Designing an antibody Fv against ferrous iron transport protein A

Our target is ferrous iron transport protein A, a small protein associated with iron uptake in microbes. The site we are looking at runs from a strand, through a glycine-rich loop, into a helix, and takes in a few neighboring residues.

The target sequence is: MMISLADLEEGEKARIVSIRGGFGFVRNLRARGIREEKIVEIVAKHPLRGPVVISIDGREMSIGRGMAEKIFVERI

The starting heavy and light chains are: VH: QITLKESGPTLVKPTQTLTLTCTVSGFSLTDYDVHWIRQPPGKALEWLGVISTDGNAGYNAAFMSRLTITKDNSKNQVVLTMNNMDPVDTATYYCARDPEGTQVFDYWGQGTLVTVSS VL: DIQMTQSPSSLSASVGDRVTITCKASQDVLIFVAWYQQKPGKAPKLLIYDTSKRLTGVPDRFSGSGYGTDFTFTISSLQPEDIATYFCQQDNRFPLTFGQGTKLEIK

Co-folded model of the target and the binder:
């Protein structure tokens, strides 16, 4: 079942299945290692719809909640 | 009110370079991605590539070695350049607008038929 | 690349008939399929996106459904002005790819 990355809870892992957005947005995410078929884990979610800290390939990064809402995943 | 119009040569000889210009009106190239799509006679549409709002281009790998897409925001123009044309490249060439983040095309140009023949 | 295969390739129907066209993706595209209408000598016109969402101004007789790899486009009651070729498109992954089209004619 597809859900947005922003809807995962801390500690959950999922597989990225789609990244929605204009070409430049998608290109930027791919350059940061956020791409289809990668396993992502939610490390932390800041309060009041703040940034989401994720881990991909053992590397942590912070993304805005709006960016996370455009990344679609399936729980594993 | 929103329009796109393709212009350029309608006949090209094999090995020549095609240059097509898409002139847009009613929206800004800083706000919308523009794509090039072609349709060989009687065949499926083929996506060629995109020029993003930030000026970076993306290409279908099948055409990447001979395809360049550029734009001039102030002139409302997107330019397609395709090298080494072959008769199989005969098609109607369209430019089309991508409403932000959708990769579907709400407005298309009328298209221009480019014939590649001796 | 994700291949989109349409069925049938052509179809004749009478005014008032229910018309159904299918599109099959070679890989999972979730809900990310659009449908276009193209009349002879004209550019495609977007009718439906995200499987089932009609663009503003598109008549209610046009509808879409599906998920994953199997998608259906339906005209509930064919009108004379609906004579055209119809294409599906996936927009889940680059490169964007289109079905080969279904040519719809009146009997």
């Amino acid at each position: 079942m597809m859900i947005s990355l922003a809807d995962l809870e801390e500690g959950e892992k999922a597989r990225i299945v789609s990244i929605r957005g204009g070409f430049g947005f998608v290109r930027n995410l791919r350059a940061r290692g956020i791409r289809e078929e990668k396993i992502v884990e939610i490390v932390a979610k800041h309060p009041l719809r703040g940034p989401v800290v994720i881990s991909i390939d053992g590397r942590e990064m912070s993304i805005g909640r709006g960016m996370a809402e455009k990344i679609f995943v399936e729980r594993i | 009110q929103i329009t796109l119009k393709e212009s350029g040569p309608t006949l090209v000889k094999p090995t020549q370079t095609l240059t097509l210009t898409c002139t847009v009106s009613g929206f800004s190239l800083t706000d919308y991605d523009v794509h090039w799509i072609r349709q060989p006679p009687g065949k499926a549409l083929e996506w060629l590539g995109v020029i993003s709002t930030d000026g970076n281009a993306g290409y279908n790998a099948a055409f990447m070695s001979r395809l360049t897409i550029t734009k001039d925001n102030s002139k409302n123009q997107v330019v397609l350049t395709m090298n080494n044309m072959d008769p199989v490249d005969t098609a109607t060439y369209y430019c089309a607008r991508d409403p932000e983040g959708t990769q579907v095309f709400d407005y298309w140009g009328q298209g221009t038929l480019v014939t590649v023949s001796s | 690349d994700i291949q989109m295969t349409q069925s049938p390739s052509s179809l004749s129907a009478s005014v008032g008939d229910r018309v159904t066209i299918t599109c099959k993706a070679s890989q999972d595209v979730l809900i990310f399929v659009a449908w276009y209408q193209q009349k002879p000598g004209k550019a495609p016109k977007l009718l439906i996106y995200d499987t089932s969402k009609r663009l503003t101004g598109v008549p209610d007789r046009f509808s879409g459904s599906g998920y994953g790899t199997d998608f259906t486009f339906t005209i509930s009651s064919l009108q004379p002005e609906d004579i055209a070729t119809y294409f599906c498109q996936q927009d889940n992954r680059f490169p964007l790819t289109f079905g080969q089209g279904t040519k719809l004619e009146i009997k």

Numbering is sequential along each chain. All structures and binding effects here are computed, and none is measured. We begin with a design that cannot be placed on the target with confidence. Each candidate is made from the best design so far, the incumbent, and compared with it.

1. We first change heavy-chain Asn56 to Tyr and light-chain Arg93 to Met. Predicted binding is weaker. Neither design has a reliable pose, so there are no contacts to explain the difference, and we keep the start.

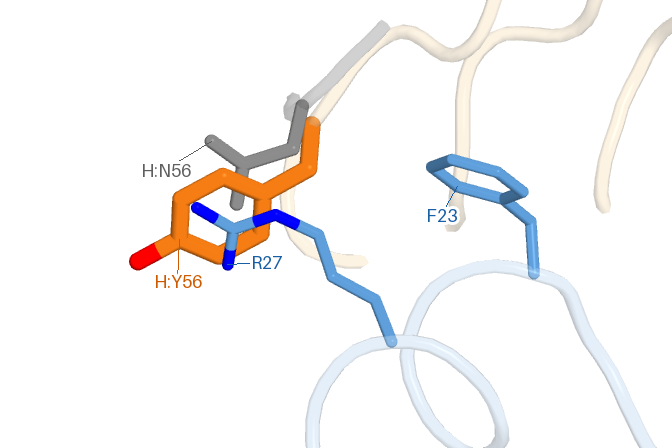
Heavy-chain Asn56 to Tyr beside target Phe23 and Arg27, with the old side chain gray, the new one orange and target residues blue. Only one of the repeated predictions is pictured each time, with dashes for its possible hydrogen bonds; a bond that most other predictions lack is treated as absent in the text.

2. Next come heavy-chain Gly58 to Glu and Gly101 to Arg, a pair computed to be unfavorable. Both put a charged side chain where there was none, but with the pose still uncertain we cannot say which matters.

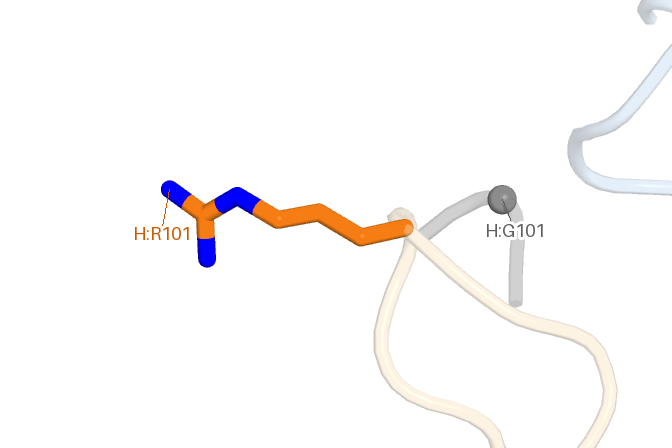
Heavy-chain Gly101 to Arg, with the old binder laid onto the new pose and no target residue close enough to draw.

3. With heavy-chain Gly58 to Phe and light-chain Leu30 to His, the candidate is a poorer predicted binder. Again we have no trustworthy interface to inspect, and the start remains the incumbent.

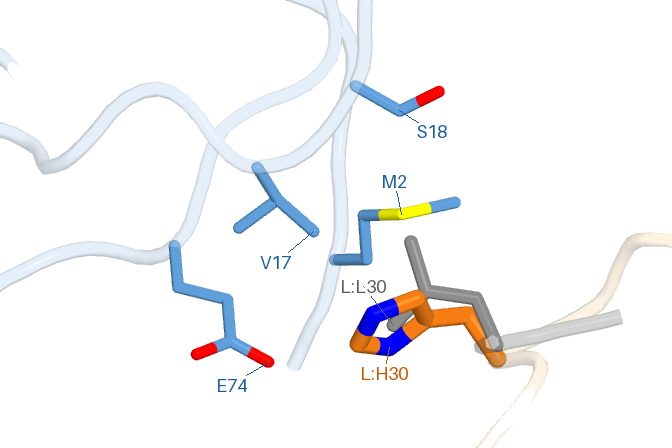
Light-chain Leu30 to His near target Met2, Val17, Ser18 and Glu74.

4. Now take light-chain Phe32 to Trp, in CDR-L1. Predicted binding is stronger, and this becomes the incumbent. A defined pose appears, with the tryptophan lying against target Met2, Ser18, Arg20 and Phe72 and hydrogen bonding to Ser18. Its indole offers a broader face than phenylalanine, plus an NH donor, which plausibly suits this partly greasy, partly polar patch.

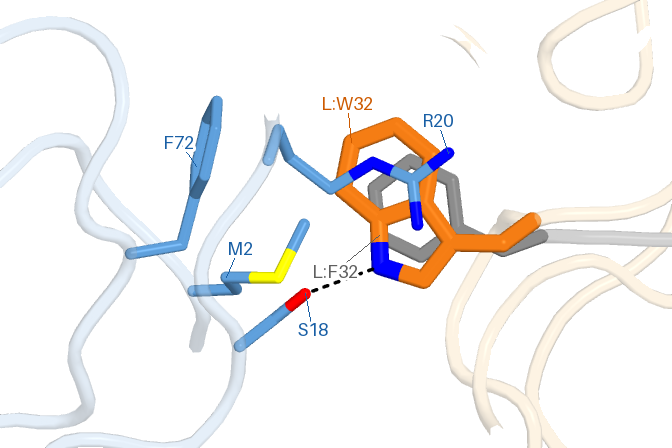
Light-chain Phe32 to Trp among target Met2, Ser18, Arg20 and Phe72.

5. In CDR-H2, heavy-chain Val50 to Met and Ser52 to Ile are together predicted to be severely damaging. Both original residues rest against target Phe23, on the helix, and the candidate loses its defined pose. Larger side chains may crowd that ring, though we cannot separate the edits.

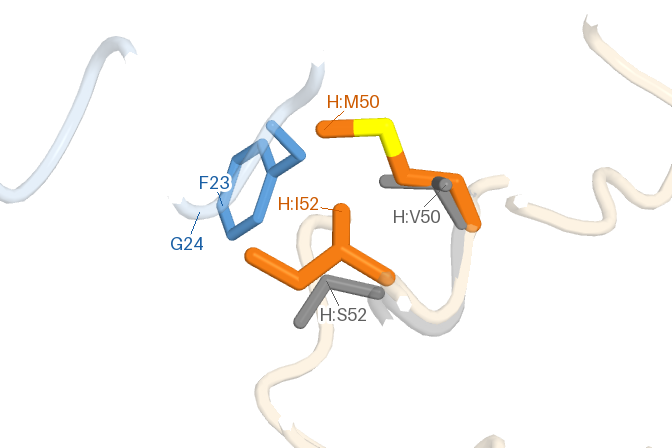
Heavy-chain Val50 to Met and Ser52 to Ile, laid onto the earlier pose beside target Phe23 and Gly24.

6. Heavy-chain Asp33 to Gln in CDR-H1, with Gly101 to Asn in CDR-H3, gives weaker predicted binding. The glutamine keeps aspartate's hydrogen bond to the target Phe23 backbone and adds contact with target Gly22. But the asparagine only grazes target Gly21 and Gly22, where glycine made a backbone hydrogen bond with Gly21, and heavy-chain Ser52 loses contact with target Phe23. Those losses may outweigh the gain.

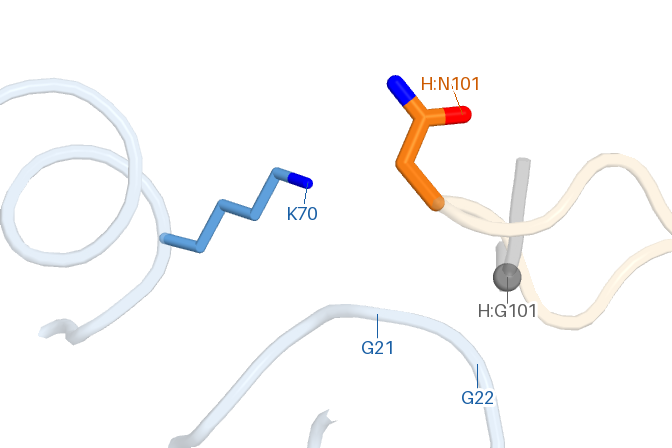
Heavy-chain Gly101 to Asn near target Gly21, Gly22 and Lys70.

7. Turning to CDR-L3, light-chain Asp91 to Ser and Phe94 to Leu are computed to be favorable, and both carry forward. The serine trades a salt bridge with target Arg20 for a hydrogen bond, while the backbone bond to that arginine stays. The leucine covers target Phe23, as phenylalanine did. Smaller residues may fit more comfortably, but the contacts do not clearly explain the gain or assign it to either edit.

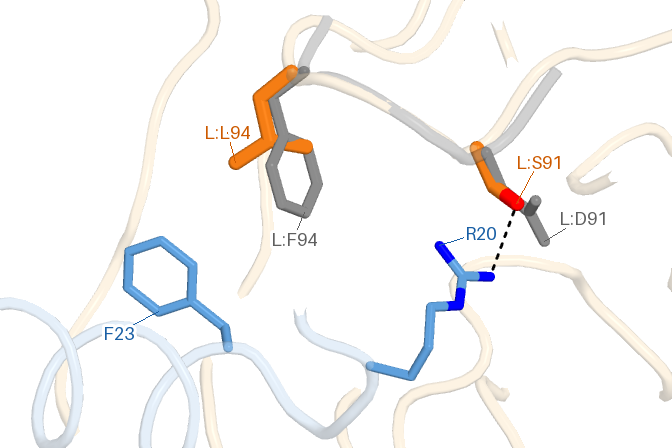
Light-chain Asp91 to Ser and Phe94 to Leu with target Arg20 and Phe23.

8. What happens if we return light-chain Trp32 to Phe? Predicted binding is far weaker. The incumbent's indole meets target Met2, Arg20 and Phe72 and bonds to Ser18, whereas phenylalanine leaves no dependable pose. Even with the new CDR-L3, the interface seems to rely on this tryptophan.

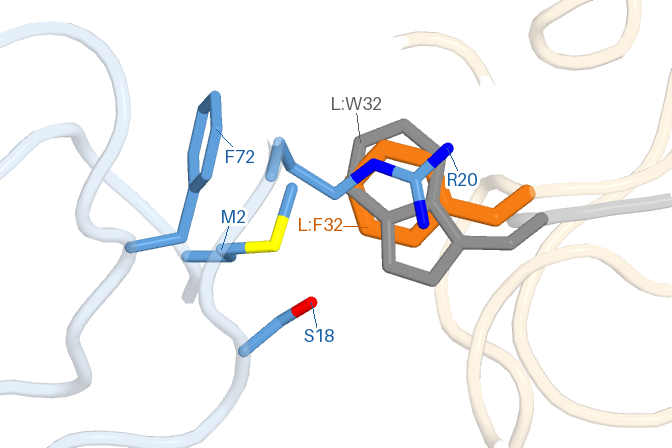
Light-chain Trp32 to Phe among target Met2, Ser18, Arg20 and Phe72.

9. This candidate combines heavy-chain Thr102 to Glu with light-chain Trp32 to Val, and it is a much poorer predicted binder. In the incumbent, the threonine's backbone bonds to target Arg20, which the tryptophan also touches. Now the whole placement is uncertain. Losing the indole could be enough to explain that, so we learn little about the glutamate.

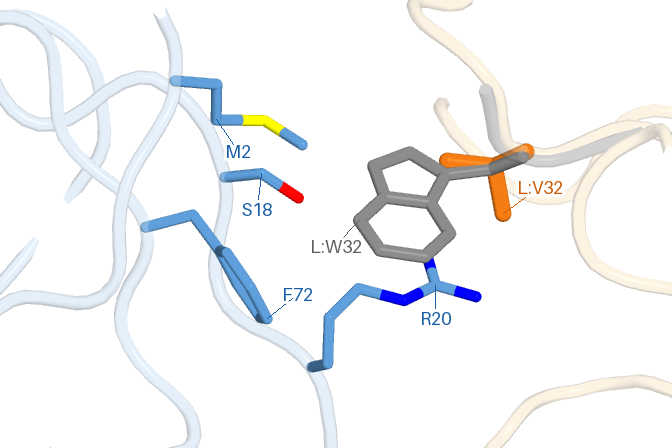
Light-chain Trp32 to Val, laid onto the earlier pose with target Met2, Ser18, Arg20 and Phe72.

10. Light-chain Asn92 to Arg, in CDR-L3, is predicted to be tolerated, with essentially no change. Asparagine only brushes target Ser18 and Arg20, while the longer arginine hydrogen bonds to the target Val17 backbone. Perhaps the cost of ordering a flexible side chain offsets that bond. The incumbent stays.

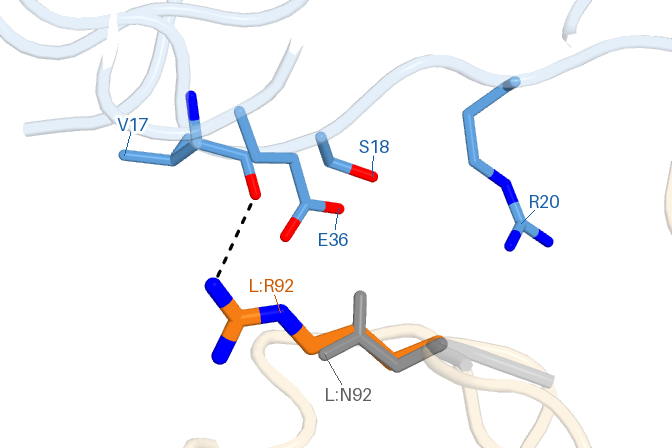
Light-chain Asn92 to Arg near target Val17, Ser18, Arg20 and Glu36.

11. In the same loop, light-chain Leu94 to Lys is computed to be unfavorable. Leucine sits against the target Phe23 ring, and lysine hardly reaches it. Since phenylalanine also made this contact, the likely requirement is a hydrophobic surface, which a flexible, charged side chain supplies poorly.

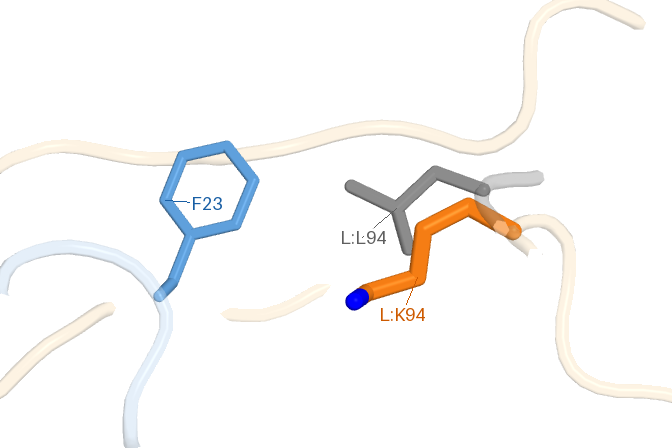
Light-chain Leu94 to Lys beside target Phe23.

12. Back in CDR-H3, heavy-chain Gly101 to Ala weakens predicted binding. In this incumbent the glycine just skims target Gly21 and Gly22, and alanine makes firmer contact with Gly21. The contacts alone do not explain the loss, though the loop may need glycine's backbone freedom.

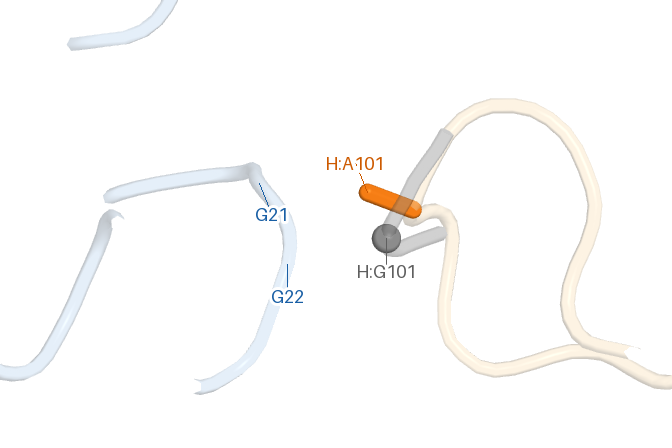
Heavy-chain Gly101 to Ala beside target Gly21 and Gly22.

13. Heavy-chain Asp33 to Phe is predicted to be highly damaging. Aspartate hydrogen bonds to the target Phe23 backbone, and with phenylalanine the complex is no longer well defined. A bulky ring cannot accept that bond, which glutamine preserved, so this position probably needs a polar acceptor.

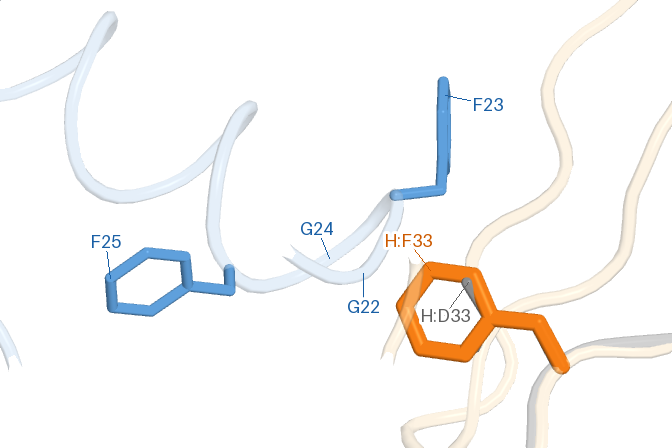
Heavy-chain Asp33 to Phe, laid onto the earlier pose with target Gly22, Phe23, Gly24 and Phe25.

14. With heavy-chain Gly101 to His, we get a poorer predicted binder. Glycine's glancing contact gives way to packing and backbone hydrogen bonds with target Gly21 and Gly22. Notice that, as with alanine, more contact brings no benefit. A side chain here may strain the loop in a way the contacts do not reveal.

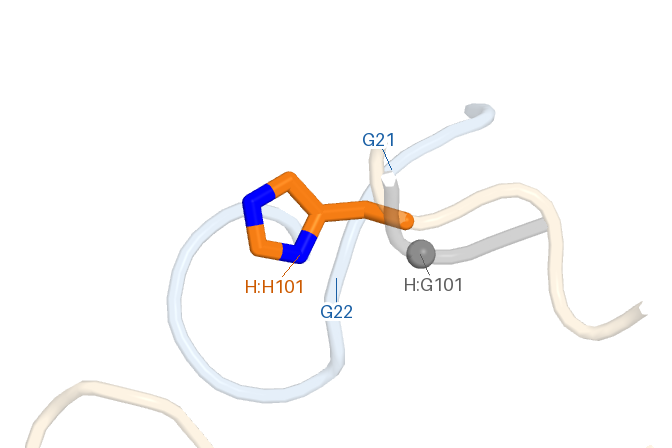
Heavy-chain Gly101 to His beside target Gly21 and Gly22.

15. Light-chain Trp32 to Gln is computed to be strongly unfavorable, and the pose becomes unreliable. Glutamine could in principle bond to target Ser18, but it has no broad ring to lay against target Met2, Arg20 and Phe72. A donor alone appears insufficient.

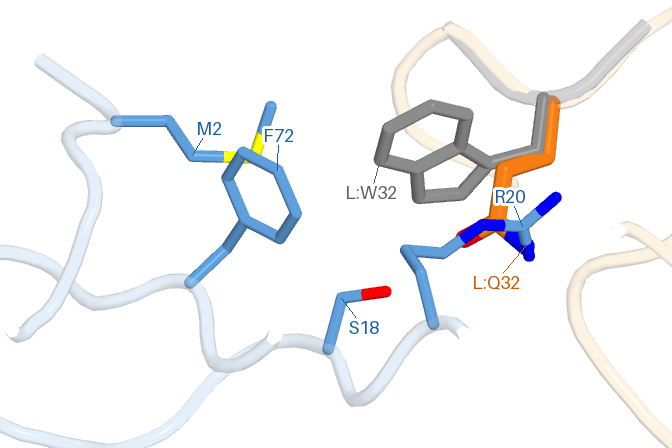
Light-chain Trp32 to Gln, laid onto the earlier pose with target Met2, Ser18, Arg20 and Phe72.

16. Heavy-chain Pro99 to Leu, in CDR-H3, is predicted to be advantageous and gives us a new incumbent. Neither residue touches the target consistently, so the contacts offer no explanation. Removing proline's backbone constraint may let the loop settle differently.

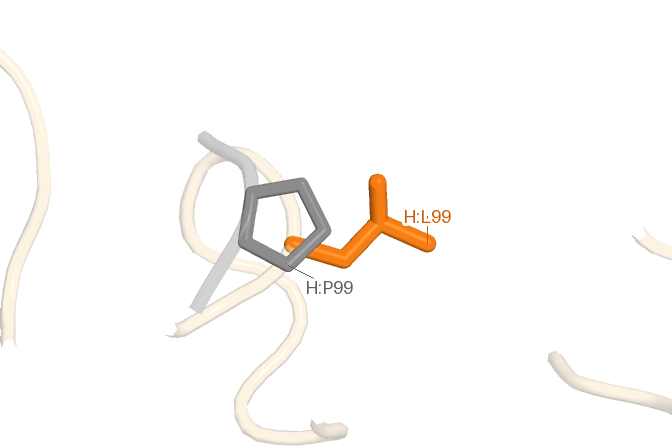
Heavy-chain Pro99 to Leu, with no target residue close enough to draw.

17. Now we pair heavy-chain Asp98 to Ala with light-chain Asn92 to Arg. This is a better predicted binder, and both edits are kept. Where asparagine grazed target Ser18, arginine bonds to the target Val17 backbone and forms a salt bridge with target Glu36. Heavy-chain position 98 makes no steady contact before or after, yet other contacts shift. Heavy-chain Gln103 now bonds to the target Gly21 backbone and rests on target Gly22, while heavy-chain Asn56 meets target Arg27. In exchange, heavy-chain Ser52 leaves target Phe23, and heavy-chain Gly101 and Thr102 lose their backbone bonds to target Gly21 and Arg20, respectively. The arginine alone was neutral in an earlier incumbent, so the gain may come from the alanine or from the combination.

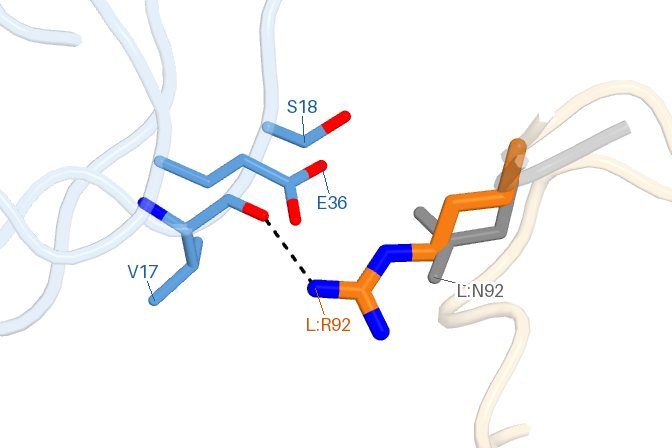
Light-chain Asn92 to Arg near target Val17, Ser18 and Glu36.

18. Heavy-chain Gly58 to Arg, with light-chain Trp32 to Tyr, makes predicted binding far weaker. In the incumbent, the glycine lightly touches target Phe23, and the tryptophan bonds to target Ser18 while covering target Arg20 and Phe72. The candidate cannot be placed reliably. Tyrosine may be a poor match for the indole's shape, or arginine may crowd the interface, and neither edit is kept.

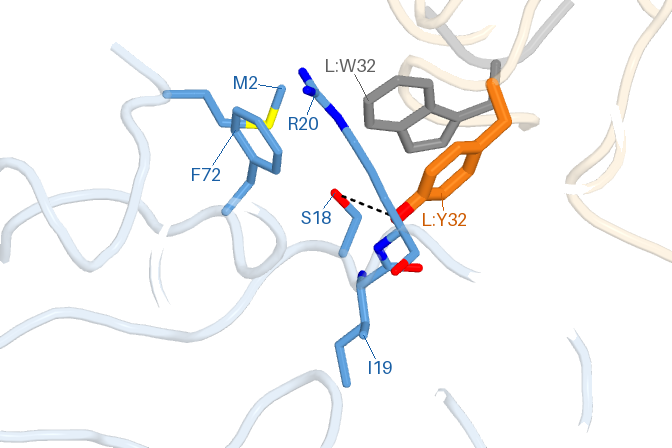
Light-chain Trp32 to Tyr among target Met2, Ser18, Ile19, Arg20 and Phe72.

The best design overall is candidate 17, a far better predicted binder than the start, with a confidently modelled interface. It carries light-chain Phe32 to Trp, Asp91 to Ser, Asn92 to Arg and Phe94 to Leu, along with heavy-chain Asp98 to Ala and Pro99 to Leu.

Its sequence is: VH: QITLKESGPTLVKPTQTLTLTCTVSGFSLTDYDVHWIRQPPGKALEWLGVISTDGNAGYNAAFMSRLTITKDNSKNQVVLTMNNMDPVDTATYYCARALEGTQVFDYWGQGTLVTVSS VL: DIQMTQSPSSLSASVGDRVTITCKASQDVLIWVAWYQQKPGKAPKLLIYDTSKRLTGVPDRFSGSGYGTDFTFTISSLQPEDIATYFCQQSRRLPLTFGQGTKLEIK

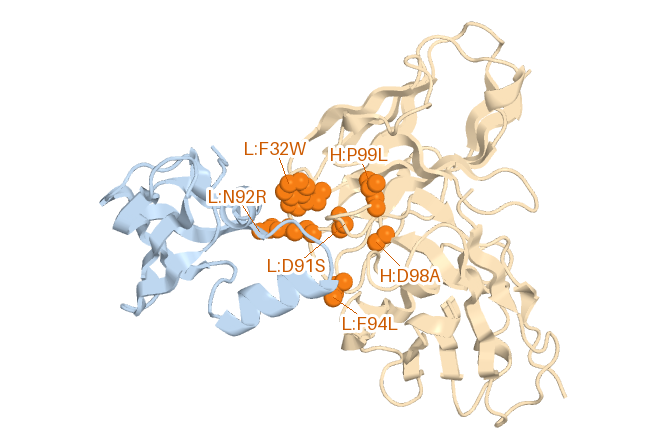
The whole final complex, with the target pale blue, the binder pale orange and side chains that differ from the start as orange spheres.

So what does this target want from a binder? Above all, the predictions favor tryptophan at light-chain 32, combining a broad face against target Arg20 and Phe72 with a hydrogen bond to target Ser18. Around it, the favored design meets target Arg20 with acidic light-chain Asp50 and small, polar light-chain Ser91. It pairs target Glu36 with basic light-chain Arg92 and Arg93, and covers target Met2 with light-chain Leu30, although most of these supporting contacts are not tested individually.

At target Phe23, the predictions favor modest hydrophobic side chains against the ring, namely heavy-chain Val50 and light-chain Leu94, and an acceptor for its backbone, heavy-chain Asp33. In CDR-H3 they favor glycine at heavy-chain 101 and leucine over proline at 99, with alanine at 98 and polar Gln103 reaching the target's glycine loop in the best design.

The predictions argue against replacing the tryptophan, enlarging heavy-chain 50 and 52 together, or placing lysine at light-chain 94 or phenylalanine at heavy-chain 33. They also argue against giving heavy-chain 101 a side chain, even one that adds contacts.